Substitutions in a minibinder against a Haloprofundus RiPP protein

The target is the CGCGG family rSAM-modified RiPP protein from Haloprofundus.

Target sequence: MTSVTHDEVESITDRVHHNSWSANLEKPQHAADRELVVAQAKDAVEHTASDHHVNLVTHGDHGHPETYLFAELEAAFGNDATWEYVEQCGCGGHVTRVHVQ

Starting binder: SFLKKVIRELKRIMKITDYKEFAREMRDLLFEVQEKDEELEELVDKIESKFWSIERRYKKQGKSDEEIMKALKKEYPKGFEKILKKLAELENQ

Folding the sequences together gives this model.
């Protein structure tokens, strides 16, 4: 397998998580690039084991994730995961919890 | 060593006086720790759940960001005790 991808987005994690965990999508590079947030959110869900969840902590500069992220999650995982908005944390990030089935 | 990095970063972050910056830096550190090991990930999840609960409770009571940060700074060293112990064990293997 080559290291090149169509969008050349670096994975947010190097392992499949068999626990509940959080994906850090509020780094400076995420503030500058909403498309990166979406790509790495999908990557985080793909690296979450069945019957576990990931908290997608998205950068506050992109506003509420319902406006841009939820449609992408539906398109990619509509039958394989469910999600809910949790809250905006003190760090400024928005938390979406994705439960992988 | 990663243990020494975590100790150094925790000390630095505890000196931050802006709440949003403090919360962001602490979460960045915890998210890096979670990636190292599944037991560390469980410990991080417990810390995050507890500290999020504190933030939610204090905000509901009308507490200021400074009051919330003071409460979190009291609790974070306690939460890190198990993390530091586990990191030391991993580095001795």
């Amino acid at each position: 397998m080559t290291s090149v991808t169509h969008d050349e987005v670096e994975s947010i994690t190097d392992r499949v998580h068999h626990n509940s965990w959080s994906a850090n999508l509020e780094k400076p590079q995420h503030a500058a690039d909403r498309e990166l947030v979406v790509a790495q959110a999908k990557d985080a869900v793909e690296h979450t084991a069945s019957d576990h969840h990931v908290n997608l902590v998205t950068h506050g500069d992109h506003g509420h994730p319902e406006t841009y992220l939820f449609a992408e999650l539906e398109a990619a995982f509509g039958n394989d995961a469910t999600w809910e908005y949790v809250e905006q944390c003190g760090c400024g990030g928005h938390v979406t919890r994705v439960h992988v089935q | 060593s990663f243990l020494k990095k975590v100790i150094r970063e925790l000390k630095r972050i505890m000196k931050i006086t802006d709440y949003k910056e403090f919360a962001r830096e602490m979460r960045d550190l915890l998210f890096e720790v979670q990636e190292k090991d599944e037991e560390l990930e469980e410990l991080v999840d417990k810390i995050e759940s507890k500290f999020w609960s504190i933030e939610r409770r204090y905000k509901k009571q009308g507490k200021s960001d400074e009051e919330i940060m003071k409460a979190l700074k009291k609790e974070y060293p306690k939460g890190f005790e198990k993390i530091l112990k586990k990191l030391a064990e991993l580095e001795n293997q």

Every structure and effect on binding described here is computed, not measured.

Does E48M + E55R raise predicted binding?

Result: It doesn't; it lowers it, so the starting design stays. Binder Arg55 forms a salt bridge with target Glu87, but binder Arg56 loses its own, which suggests that the two arginines compete for one acid. Binder position 48 makes no lasting contact before or after.

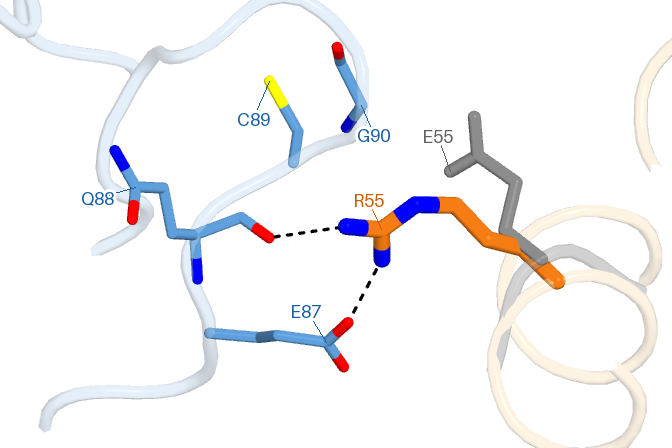
E55R near target Glu87 and Gln88, with the old side chain gray, the new one orange and target residues blue. These views use one predicted model apiece and draw its polar contacts as dashes; the text counts only contacts that most of the models share.

Does D37S + E38V + E41V + K59T impair binding?

Result: Yes, predicted binding is severely impaired, and the variant is dropped. It cannot be placed reliably on the target, so its contacts are unknown. Binder Glu41 pairs with target Arg15 and hydrogen-bonds to target His17. Valine can do neither, a plausible cause, though all four substitutions could contribute.

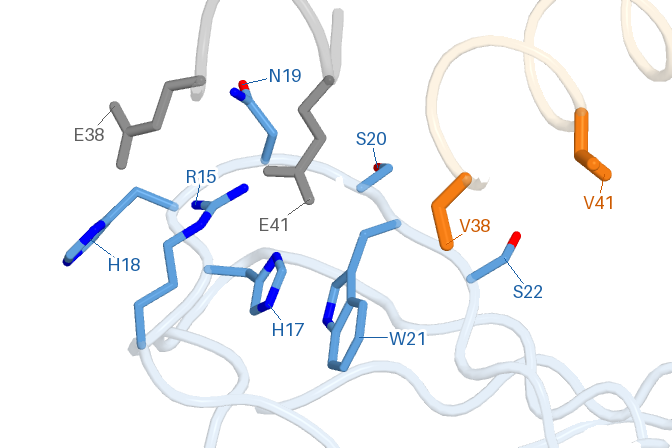
E41V and E38V overlaid on the earlier design's pose, near target Arg15, His17 and Asn19.

What does E42K + K59L do to affinity?

Result: It leaves predicted affinity about unchanged and is not kept. Binder Lys42 rests against target Asn19, while Leu59 gives up only glancing contacts.

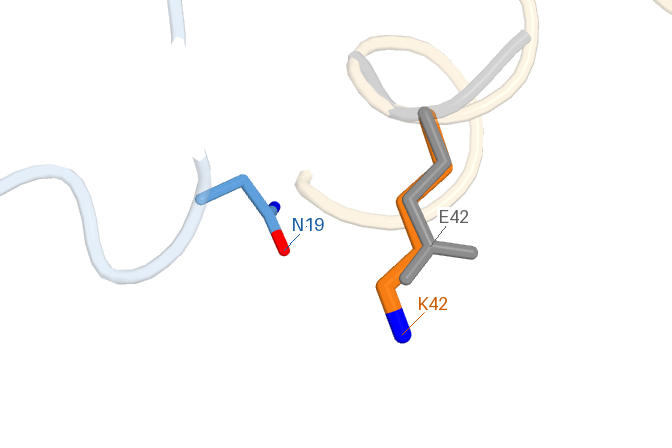
E42K beside target Asn19.

In which direction does A23S + E38D shift affinity?

Result: Upward; predicted affinity rises, making this the best design so far. Binder Ser23 touches target Gly90 as well as Cys91. The binder's Asp38 and Glu35 both form salt bridges with target Arg15, and its Arg27 leaves target Cys89 for Glu26. Better charge pairing may explain the gain, but neither substitution is tested alone.

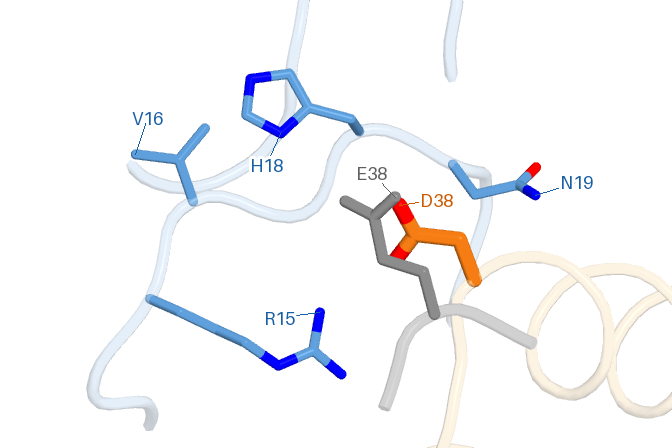
E38D near target Arg15 and Asn19.

Does K20L strengthen binding?

Result: No, predicted binding falls sharply, and Lys20 stays. Leucine still lies against target Cys91, but elsewhere the binder's Phe31, Glu35 and Asp45 lose interactions with the target's Ser22, Arg15 and His53, respectively. The position may prefer a polar side chain, although the local contact does not explain so large a drop.

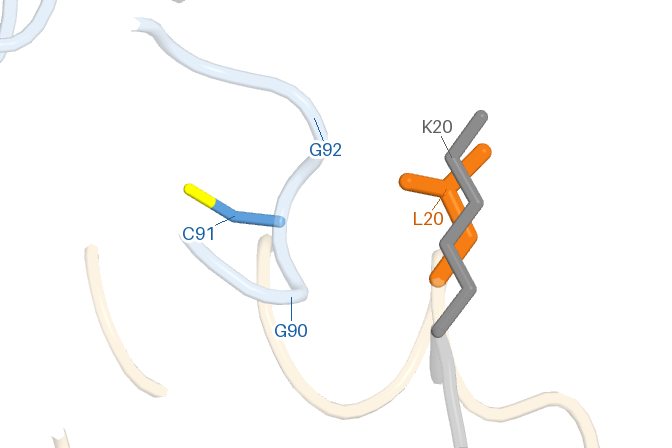
K20L beside target Gly90 and Cys91.

Does R56L weaken binding?

Result: No; predicted binding is left intact, though the substitution is not adopted. Binder Leu56 keeps contact with target Glu87 but loses arginine's hydrogen bond to the backbone of target Val86, so that bond seems dispensable.

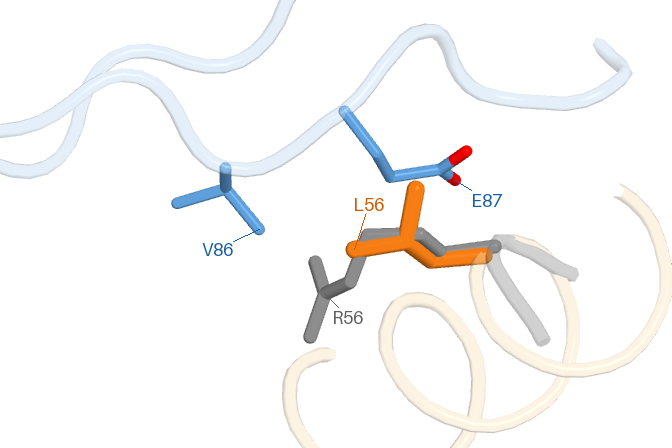
R56L beside target Val86 and Glu87.

How does Y19L + E55R affect affinity?

Result: It lowers predicted affinity greatly and is discarded. Binder Leu19 loses the tyrosine's contact with target Gly90, whose lack of a side chain may suit a flat ring. Binder Arg55 again pairs with target Glu87 as a neighbor, this time Lys59, lets go. One salt bridge merely replaces another.

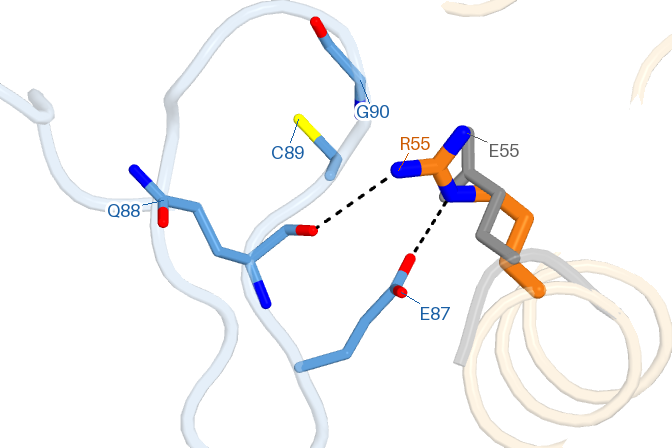
E55R near target Glu87, Gln88 and Cys89.

Which way does K20L + Q34I + E42D + D45G move affinity?

Result: Downward; predicted affinity drops, and the variant is set aside. Binder Ile34 loses a hydrogen bond to the backbone of target Ser22, and binder Gly45 loses those to target His53 and Asn55. Binder position 42 remains marginal. The contacts do not explain why this set costs less than K20L alone.

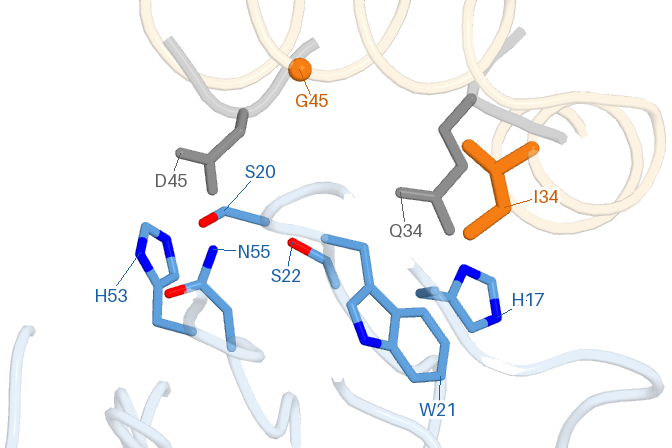
Q34I and D45G near target Trp21, Ser22, His53 and Asn55.

Does Y19K + F31Y + R56Q + K59F raise binding?

Result: It doesn't; predicted binding is much lower, and none is kept. All four binder positions give something up: Lys19 only grazes target Gly90, Tyr31 leaves target Val57, Gln56 loses the bond to target Val86, and Phe59 releases target Glu87 and Gln88. Their individual costs cannot be separated.

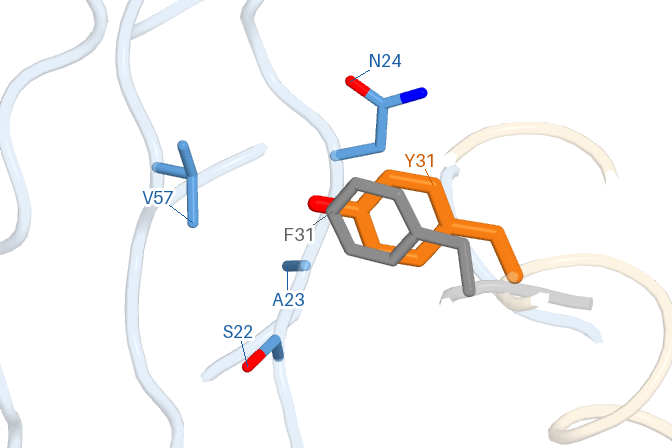
F31Y near target Ser22, Asn24 and Val57.

Does R27M impair binding?

Result: No, it improves predicted binding and joins the best design so far. Binder position 27 trades a salt bridge with target Glu26 for contact with target Cys89 and Cys91. Flexible, nonpolar methionine probably suits these sulfur-bearing side chains better than a charged group does.

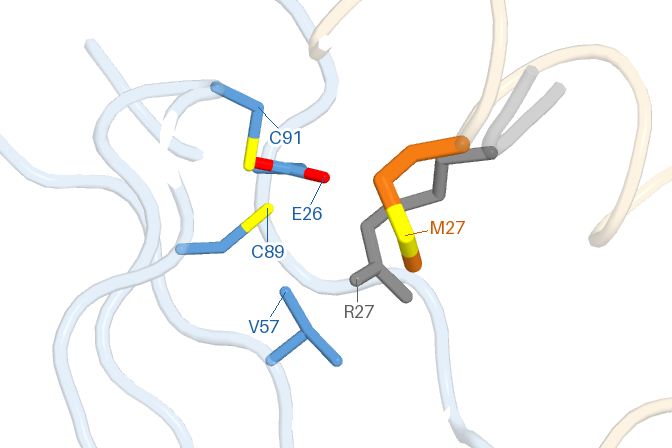
R27M near target Glu26, Cys89 and Cys91.

What does E42K + S49D + Y58L + Q61K do to affinity?

Result: It raises predicted affinity, and all four are carried forward. Binder Asp49 turns serine's hydrogen bond with target Arg97 into a salt bridge, and binder Lys42 meets target Asn19. Binder positions 58 and 61 make no lasting contact. The new charge pair is a likely contributor, but no variant isolates it.

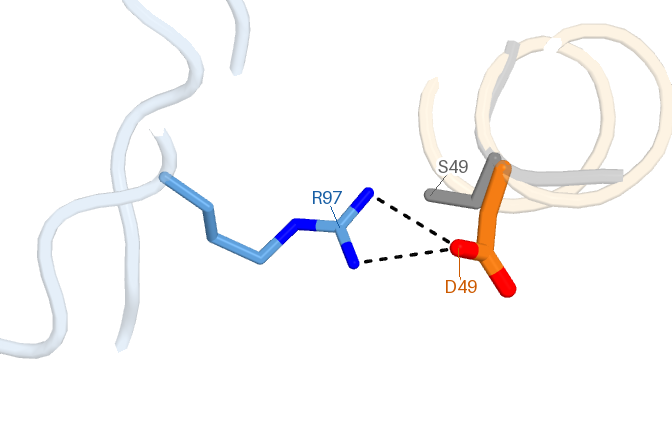
S49D beside target Arg97.

In which direction does M27W + Q34L shift affinity?

Result: Downward; predicted affinity falls, so neither is retained. Binder Trp27 touches the same target cysteines as methionine, but binder Trp52 loses target Cys89, perhaps through crowding. Binder Leu34 also lacks the amide that bonded to the backbone of target Ser22.

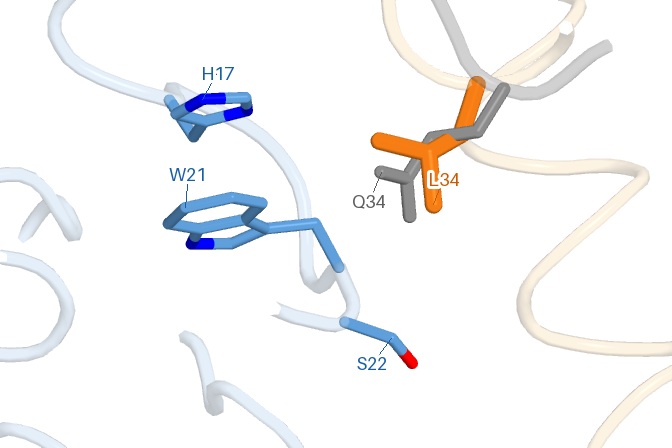
Q34L near target Trp21 and Ser22.

Does F31Y + D38N + K42S + E48K improve binding?

Result: It doesn't; predicted binding is flat, and the best design so far stands. Binder Tyr31 loses target Ala23 and Val57 but hydrogen-bonds to target Glu26, possibly in compensation. Binder position 38, by now bonding to target Asn19 through its backbone, keeps that bond as asparagine. Binder Ser42 only brushes Asn19, and binder Lys48 touches target Ser22 without the former hydrogen bond.

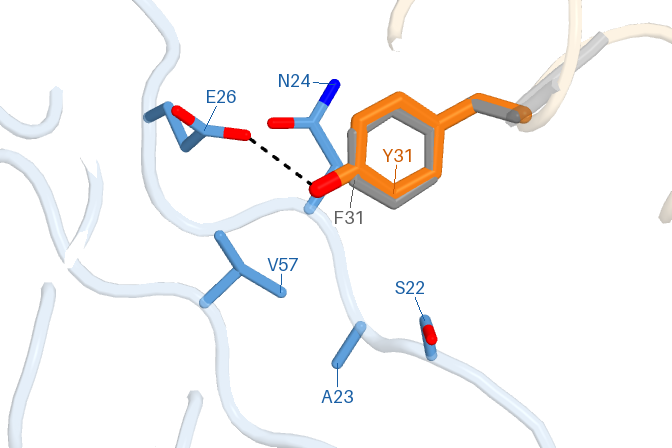
F31Y near target Asn24, Glu26 and Val57.

Does K20H + E35D + R56D + K59F harm binding?

Result: No; predicted binding holds roughly level, and the variant is not adopted. Binder His20 hydrogen-bonds to the backbone of target Gly90, and binder Asp35 keeps the salt bridge with target Arg15. The binder's Asp56 brings like charge near target Glu87 while its Phe59 abandons that acid, so pairing there seems either minor or offset by the other changes.

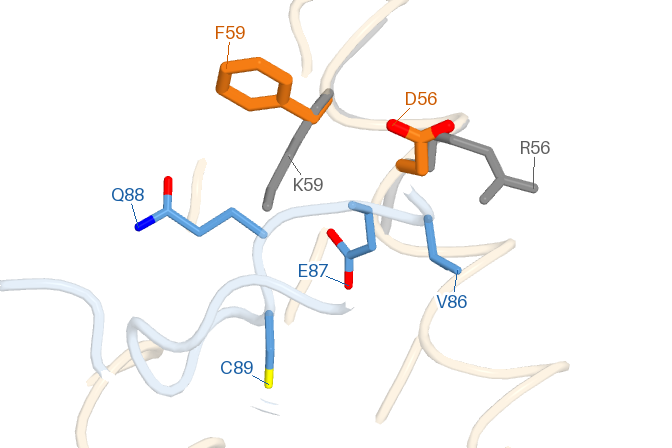
R56D and K59F near target Val86, Glu87 and Gln88.

How does E41Y + D45H affect affinity?

Result: It lowers predicted affinity steeply, and both acids stay. Binder Tyr41 exchanges a network with target Arg15, His17 and Asn19 for a hydrogen bond to target Ser22. Binder His45 loses hold of target Ser20, His53 and Asn55. This polar patch appears to suit carboxylates better than bulky rings.

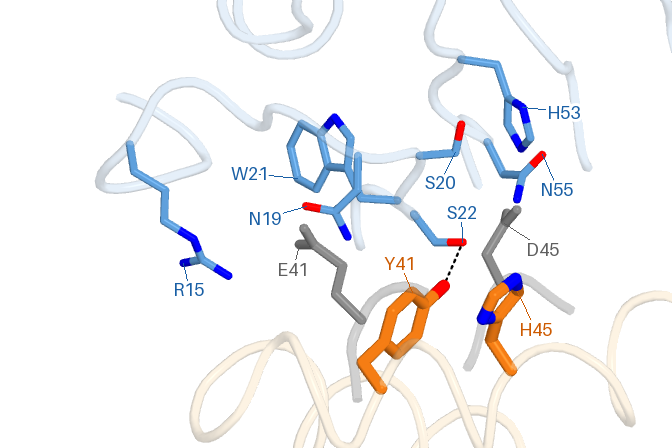
E41Y and D45H near target Arg15, Asn19, His53 and Asn55.

Which way does R24F move affinity?

Result: Neither way; predicted affinity is about the same, and Arg24 stays. Binder Phe24 lies against target Glu26 and Cys91, apparently making up for the lost salt bridge with Glu26.

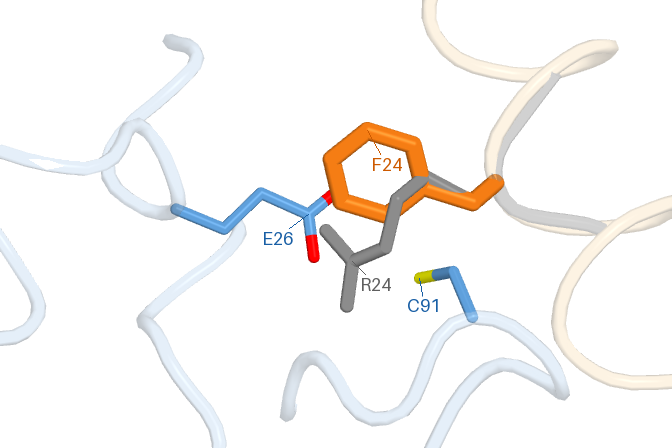
R24F beside target Glu26 and Cys91.

Does Q34V raise binding?

Result: No, it lowers predicted binding and is dropped. Binder Val34 loses both target Trp21 and the bond to the backbone of target Ser22, while binder Glu35 parts from target Arg15. Together with the isoleucine and leucine variants, this suggests that glutamine's reach and polar tip matter.

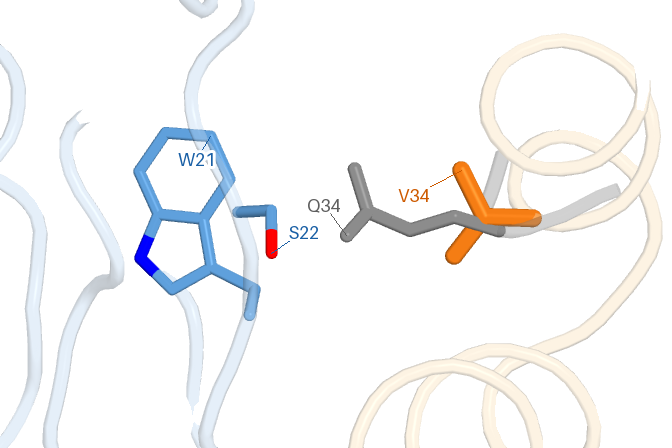
Q34V beside target Trp21 and Ser22.

Does Y19H + S23F + R24H + W52F impair binding?

Result: Yes, predicted binding suffers heavily, and none is kept. Binder Trp52 spans target Asn55, Val57, Val86, Glu87, Cys89 and Val95, a surface that the smaller phenylalanine hardly reaches. Binder His19 loses target Gly90, binder His24 loses the salt bridge with target Glu26, and binder Phe23 keeps serine's partners. Losing the large ring probably matters, though it is not tested alone.

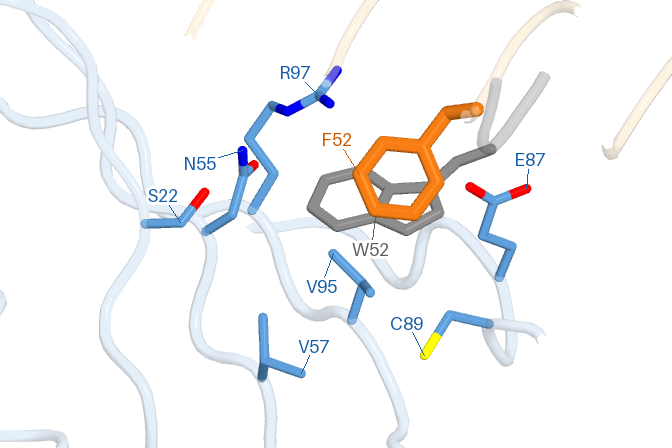
W52F near target Val57, Glu87, Cys89 and Val95.

The best design overall carries A23S + R27M + E38D + E42K + S49D + Y58L + Q61K and is predicted to bind far better than the start, with a confidently modelled interface.

Final binder: SFLKKVIRELKRIMKITDYKEFSREMMDLLFEVQEKDDELEKLVDKIEDKFWSIERRLKKKGKSDEEIMKALKKEYPKGFEKILKKLAELENQ

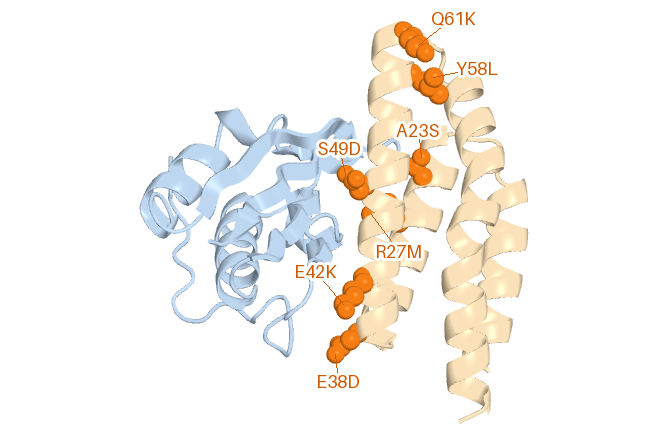
The final complex, with the target pale blue, the binder pale orange and side chains that differ from the start as orange spheres.

The predictions favor a binder with nonpolar side chains against the target's strands and cysteine loop: Trp52 across the valines, Phe31 by target Val57, Met27 against the cysteines and Tyr19 on target Gly90. Around these they favor binder acids, with Glu41 facing target Arg15, Asp45 facing target His53 and Asn55, and Asp49 facing target Arg97. They also favor binder Gln34 for its bond to the target backbone, and a polar residue such as lysine at binder position 20. Single substitutions support the choices at 20, 27 and 34; the rest are inferred from combined changes.

Binder positions 24 and 56 appear tolerant. The predictions argue against leucine at 20 and aliphatic residues at 34 and, less directly, against arginine at 55, extra bulk at 27, smaller side chains at 19 and 52, and removing the acids at 41 and 45.